User: Which surface of its target, a DUF3199 family protein from Eubacteriales, does this antibody Fv cover?

Target: MADRPWVTPEEVKEYSEIPAVQQRSDARLTVDIARAEQYVITYTHNSFKEGDLPQAVKTAVLILAEAYGHNSAIAAREVKSETFDDYSYTAETSQISIEALDLAALLDDYVKAEPRNGVTLRMRKL

Starting Fv: VH: QVQLQETGGGLVQPGGSMKISCVTSGFLFFVFSMSWVRQSPGKGLEWVAEIAPELRGSTTYYAPSVKGRFTVSRDDSQNMVYLQMNNLRAEDTGIYYCAQFQRKGLLLQYWGQGTTVTVSS VL: DIVLTQTPLTLPVSPGQRATISCRASQSLLEDGINYLNWYQQKPGQPPKLLVHAASKLASGVPARFSGSGSGTDFTLTIHPVEPEDFATYYCQQYHNNRWTFGGGTKLEIK

Modelled complex:
């Protein structure tokens, strides 16, 4: 059974090249990781409670947690922009679109079909 | 539980070559830089080489005493780091540790047990 | 390279006493408000173990009898009271410009 958290705050910081994420507290990154895990669970219909957690799933969690942490840091600065007059800040304020991350290559092999009336439906495009 | 285990040490003649390995488990190896540090008898710790993860281009760095003779490499799919040592000298004798580089603190958090390399006629 | 000079080379102490180990850097290790000086303990037959990071912060599981202090170029590791399991060699370490350097070590010996 793969226990949560699936990755650690230190692993997110080591992965990331975004300074705001690298400097983000462990407590805040713990929330970002939980959001990333829930996104993956929702996307795949798989809570990964059995067996070892695939490295592709851990990679997706790292990418998502980085994006969530980055977006949260930007949102906090936007709230505080009324108190800062640093125009160089605006060049780094772009939100990361979660949908644009293109996580399909990492997650699609782990998507479960949900049972209907006791019958497992297989998703196959042919 | 984090584990690092070095292998491949032994006796080698001066001018010879040797490759040592480190297998890791218990952490996401592919996000961390890894370092080799050696320790000779009666001498302190001496950094040897470092390699960044493949996702950061596998960039390598070497101590001046080994540059041009040693090559560090890694296989992130197998959680392995390697040190190829060529043109070995008596002063290369020592215990070789692999260690996890953590960028946040600029420190070596987890160390293996070491493998002994002896360069002697 | 930044040179780290440890003193003393050997420090005989009795259990229950205070041990003070010094590390001096050839350049300041203070960067953005953080002193990047770390301390390691090495017992015979074992690899080094992180004790202190950022000059003064204890690593996980390290007893409170260990403390680190100092800033800039002058750093101190203090052990009080010294326990029998503390007899080991201690190293300071820094990282700068893609280079790692260690102090020469201080061997804490039973008196």

Advisor: A largely helical patch, where acidic Glu10, Glu11, Glu14 and Glu17 lie near Tyr15, Lys58 and Leu62. Binder residues are marked HC (heavy chain) or LC (light chain) and numbered sequentially along each; unmarked residues are the target's. All structures and binding outcomes here are predictions, with no affinity measurements behind them.

User: Taking the start as our template, does the mutant with HC Q102V and LC W100L hold on as well?

Advisor: Yes, and even better, by prediction; it becomes the template. In CDR-H3, HC Gln102 rests against Glu10, whereas valine only grazes Glu10 and Glu14, and HC Gln109 gains a hydrogen bond to Glu10. LC position 100 makes no lasting contact either way. Neither change can be credited alone.

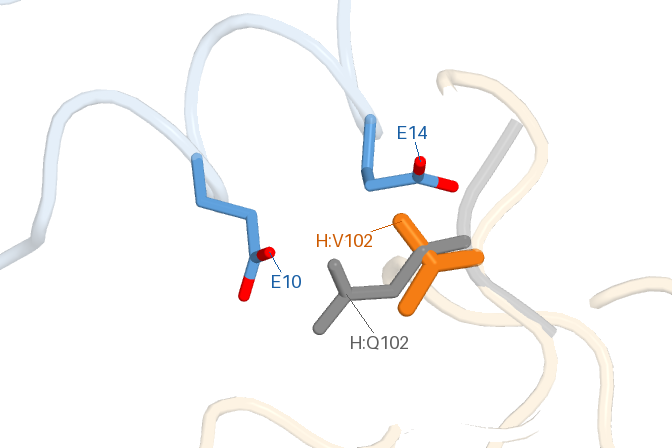
HC Q102V beside Glu10 and Glu14, with the old side chain gray, the new orange and target residues blue. Only one of the repeated predictions is pictured each time, with dashes for its possible hydrogen bonds; only those that persist from model to model count as bonds in the text.

User: Is the mutant with HC F30M and HC F32P going to bind worse?

Advisor: Yes, far worse in the prediction, with no reliable placement. In CDR-H1, HC Phe30 covers Gln55 and Leu62, and HC Phe32 covers Glu10, Glu11 and Glu14. Losing both rings probably costs packing, and proline may distort the loop.

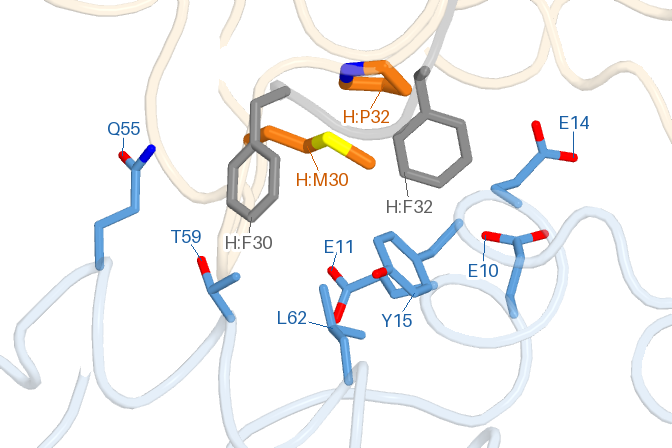
HC F30M and F32P, overlaid on the template's pose, near Glu11, Glu14, Gln55 and Leu62.

User: Do HC V102F and HC R103H render the binder less effective?

Advisor: Yes, much less, as modelled, and the docking is uncertain. HC Arg103 hydrogen-bonds to Glu14 and Ser16 and forms salt bridges with Glu14 and Glu17. Shorter, mostly neutral histidine is unlikely to replace that, though phenylalanine could also crowd the loop.

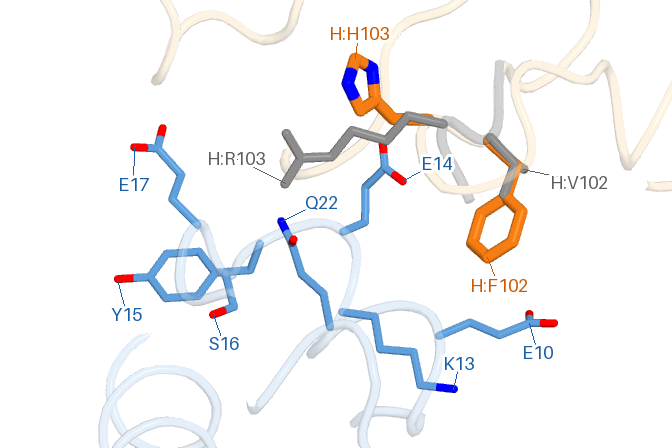
HC V102F and R103H near Glu10, Glu14, Ser16 and Glu17.

User: Which binds more tightly, the template or the mutant with HC V31I and HC R56Y?

Advisor: The template, by a wide predicted margin; the mutant finds no convincing position. HC Val31 nestles against Glu11, Glu14 and Tyr15, while HC Arg56 in CDR-H2 hydrogen-bonds to Glu14's backbone. Extra bulk or lost charge might be responsible.

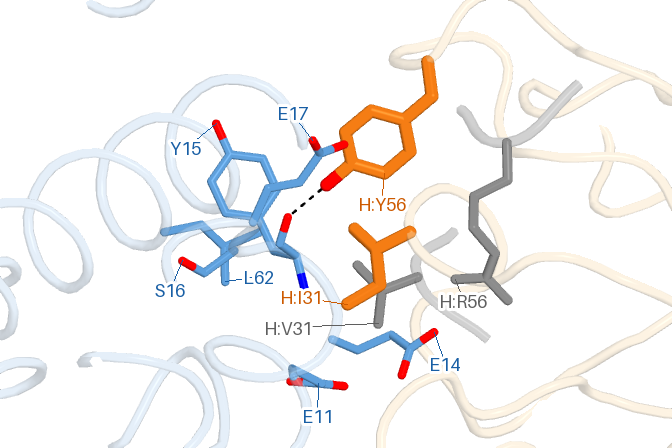
HC V31I and R56Y near Glu11, Glu14, Tyr15 and Glu17.

User: Characterise the effect of HC V102K.

Advisor: Unfavourable: predicted binding suffers. Lysine forms a salt bridge with Glu10, which valine only brushes. However, HC Phe32 and HC Gln109 lose Glu10, and HC Val31 loses Glu11. The new pairing seems to cost more than it brings.

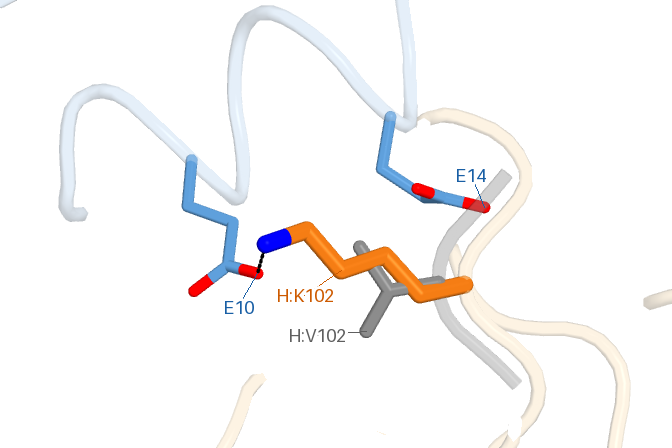
HC V102K beside Glu10 and Glu14.

User: Does the mutant with HC V31M and HC L55H hold on as well?

Advisor: No, it is expected to hold far less well, and its placement is unreliable. HC Val31 and HC Leu55 both lean on Tyr15. Long methionine may not fit valine's space, but this pair cannot separate the changes.

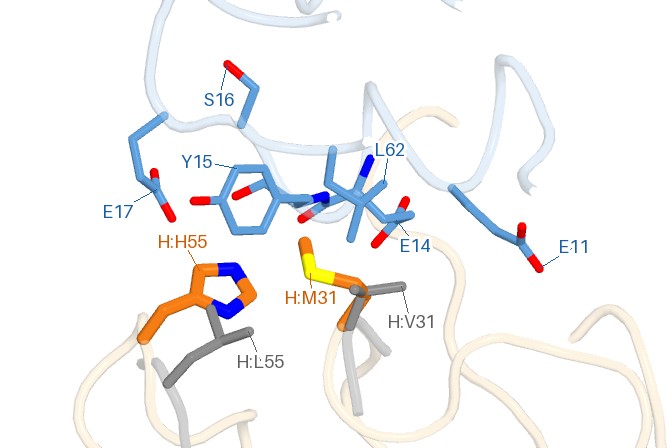
HC V31M and L55H, overlaid on the template's pose, near Glu11, Glu14 and Tyr15.

User: Will the mutant with HC L28S and HC K104Y bind worse?

Advisor: No, better, as computed, so it is the new template. HC Leu28 touches Val7, Glu11, Lys58 and Leu62. Serine keeps its backbone hydrogen bond to Glu11 and adds side-chain bonds to Glu11 and Lys58, while HC Phe30 gains contact with Lys58. HC Tyr104 only skims Glu14, losing lysine's backbone bond. Serine's hydroxyl plausibly suits its charged neighbours, though it is not tested alone.

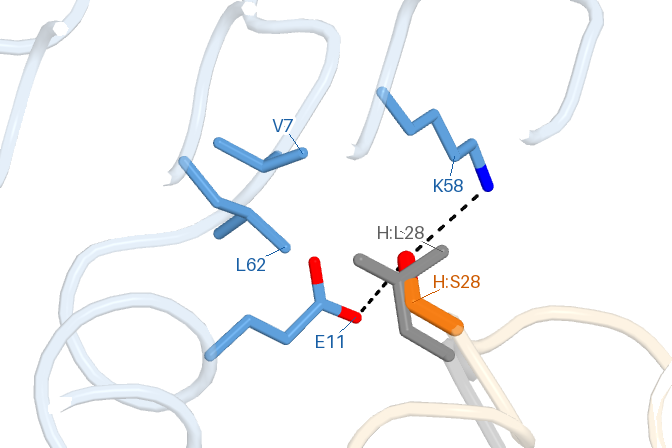
HC L28S among Val7, Glu11, Lys58 and Leu62.

User: Does HC F32K render the binder less effective?

Advisor: Yes, less effective in the model. The ring spans Glu10, Glu11 and Glu14; lysine keeps only Glu14, with a salt bridge. The binder shifts, and although HC Arg56 reaches Tyr15, HC Val31 leaves it and HC Ser28 loses its backbone bond to Glu11. Broad packing apparently matters more here than charge.

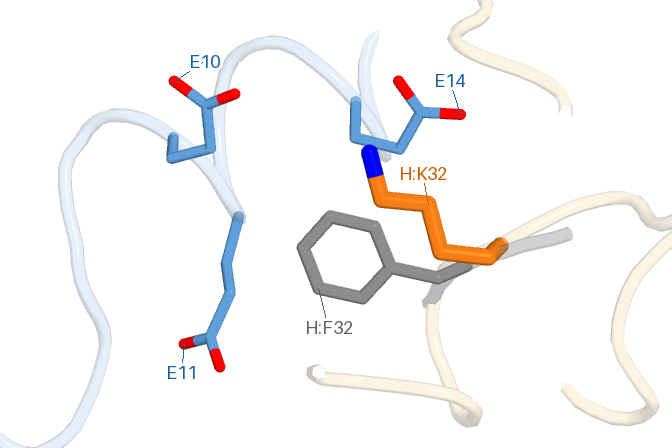
HC F32K beside Glu10, Glu11 and Glu14.

User: Which binds more tightly, the template or the mutant with HC L55H alone?

Advisor: The mutant is predicted to, and it becomes the template. Histidine, like leucine, lies against Tyr15. HC Arg56 gains a hydrogen bond to Ser16's backbone and a salt bridge with Glu17, and HC Tyr104 meets Lys13, while HC Arg103 loses several Glu14 contacts. The benefit may come from this rearrangement. It also points to HC V31M as the earlier pair's problem.

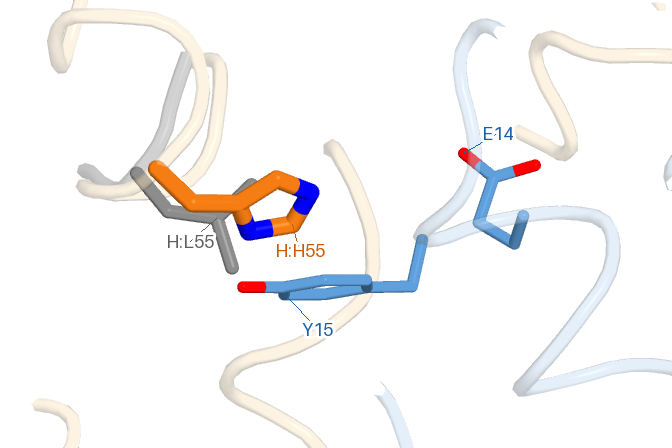
HC L55H beside Glu14 and Tyr15.

User: Characterise the effect of HC F27A with HC Y104F.

Advisor: Very unfavourable: predicted binding suffers badly, with no dependable docking. HC Tyr104 now contacts Lys13, Glu14 and Gln22, while HC Phe27 just grazes Glu11. The tyrosine hydroxyl may matter, or HC Phe27 may support CDR-H1 from within.

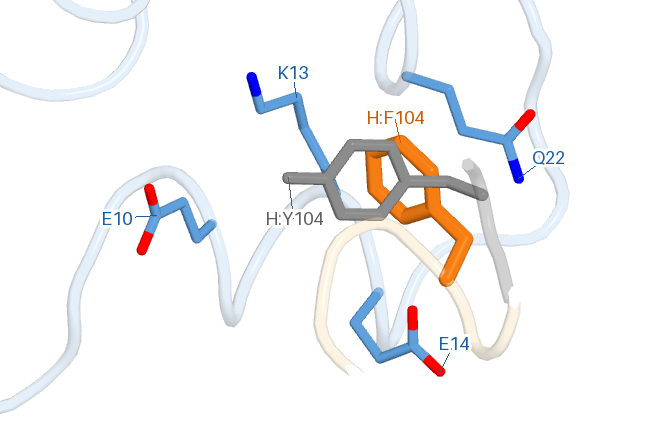
HC Y104F, overlaid on the template's pose, near Glu10, Lys13, Glu14 and Gln22.

User: Does the mutant with HC S28Q and HC F101W hold on as well?

Advisor: No, far less well, by prediction. Glutamine keeps serine's bond to Lys58 and backbone bond to Glu11, but not the side-chain bond to Glu11. Tryptophan, like phenylalanine, hardly reaches Glu14, and HC Tyr104 loses its backbone bond there. These modest differences don't fully explain so large a drop.

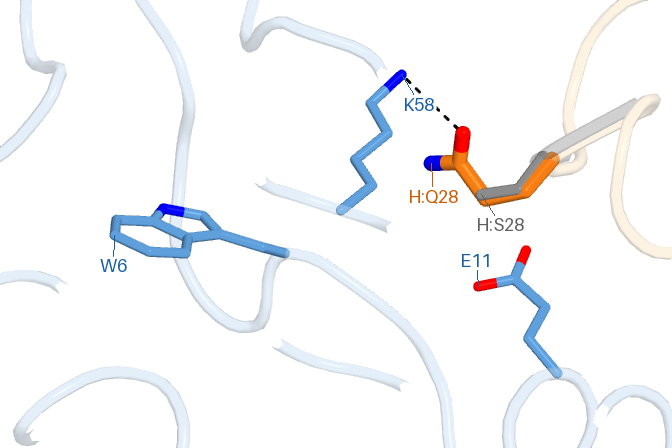
HC S28Q near Trp6, Glu11 and Lys58.

User: Is the mutant with HC G105K and LC R99T going to bind worse?

Advisor: No, it is modelled to bind better and takes over as template. HC Gly105 has no stable contact, whereas lysine forms a salt bridge with Glu10. LC position 99 has none before or after. The bridge is a likely contributor, though the changes come together.

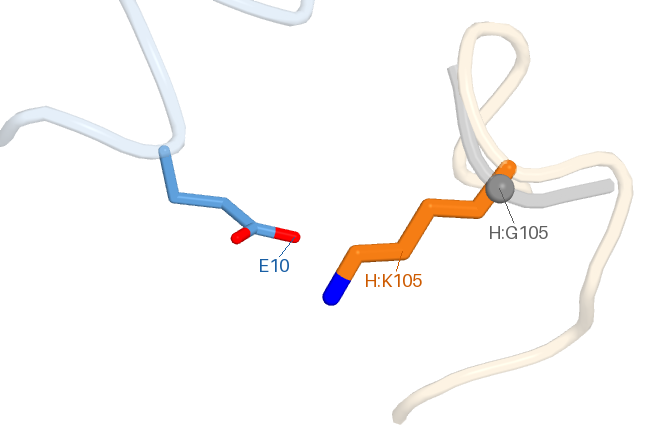
HC G105K beside Glu10.

User: Do HC H55F and HC Y104S render the binder less effective?

Advisor: Yes, less effective, as computed. Phenylalanine retains histidine's Tyr15 contact, but HC Arg56 trades Ser16's backbone for Tyr15's. Serine hydrogen-bonds to Glu14 yet gives up tyrosine's spread over Glu10, Lys13 and Gln22, a loss that added bonds may not repay.

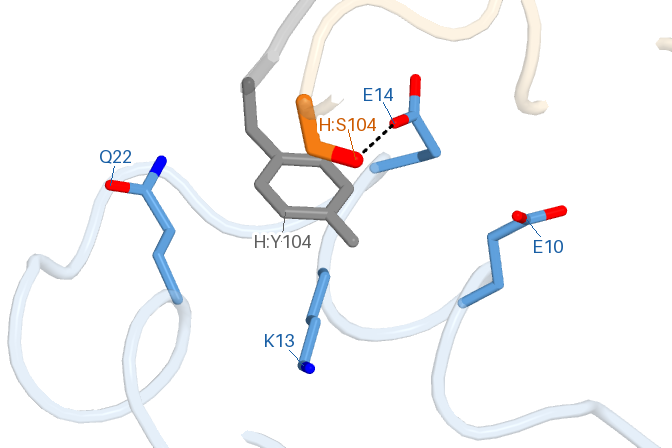
HC Y104S near Glu10, Lys13, Glu14 and Gln22.

User: Which binds more tightly, the template or the mutant with HC V31T and HC V102P?

Advisor: The template, by far, in the prediction. Threonine only brushes Glu11, Glu14 and Leu62, losing valine's close fit and its Tyr15 contact. Proline skims Glu10 and Glu14 as valine does, but could strain CDR-H3.

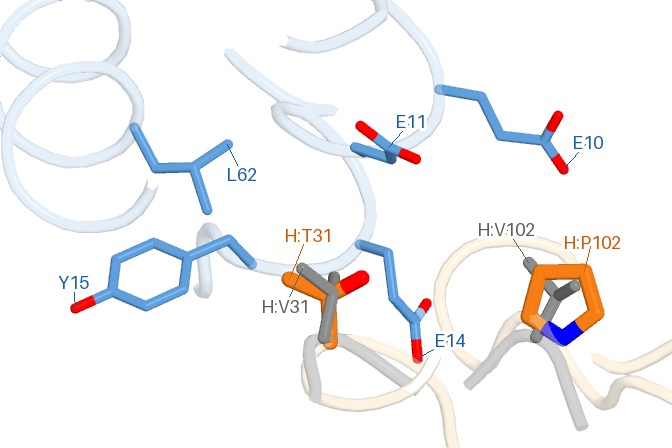
HC V31T and V102P near Glu10, Glu11, Glu14, Tyr15 and Leu62.

User: Which design is best overall?

Advisor: The one with HC L28S, L55H, Q102V, K104Y and G105K, plus LC R99T and W100L. Its modelled interface is confident, and its predicted binding is far better than the start's.

Final Fv: VH: QVQLQETGGGLVQPGGSMKISCVTSGFSFFVFSMSWVRQSPGKGLEWVAEIAPEHRGSTTYYAPSVKGRFTVSRDDSQNMVYLQMNNLRAEDTGIYYCAQFVRYKLLLQYWGQGTTVTVSS VL: DIVLTQTPLTLPVSPGQRATISCRASQSLLEDGINYLNWYQQKPGQPPKLLVHAASKLASGVPARFSGSGSGTDFTLTIHPVEPEDFATYYCQQYHNNTLTFGGGTKLEIK

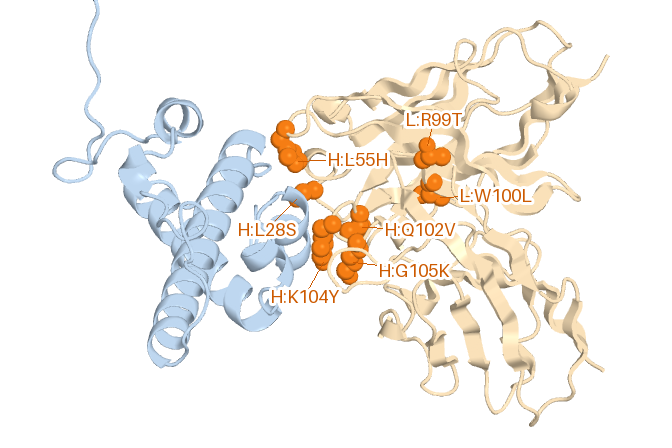
The final complex, with the target pale blue, the binder pale orange and changed side chains as orange spheres.

User: What does this target want from a binder?

Advisor: The predictions favor a heavy-chain interface that combines packing with well-placed charge. In CDR-H1, that means small, polar HC Ser28 by Glu11 and Lys58, compact HC Val31 against Tyr15, and aromatic HC Phe30 and HC Phe32 over Leu62 and Glu14, respectively. CDR-H2 offers HC His55 to Tyr15 and HC Arg56 to Glu17. CDR-H3 does best with small HC Val102, HC Arg103 at Glu14, broad HC Tyr104, and HC Lys105 reaching Glu10.

They disfavor lysine at HC 32 or 102, where salt bridges come at the expense of other contacts. Prolines at those positions and replacements for HC Val31 also look risky, though each appears only alongside another change.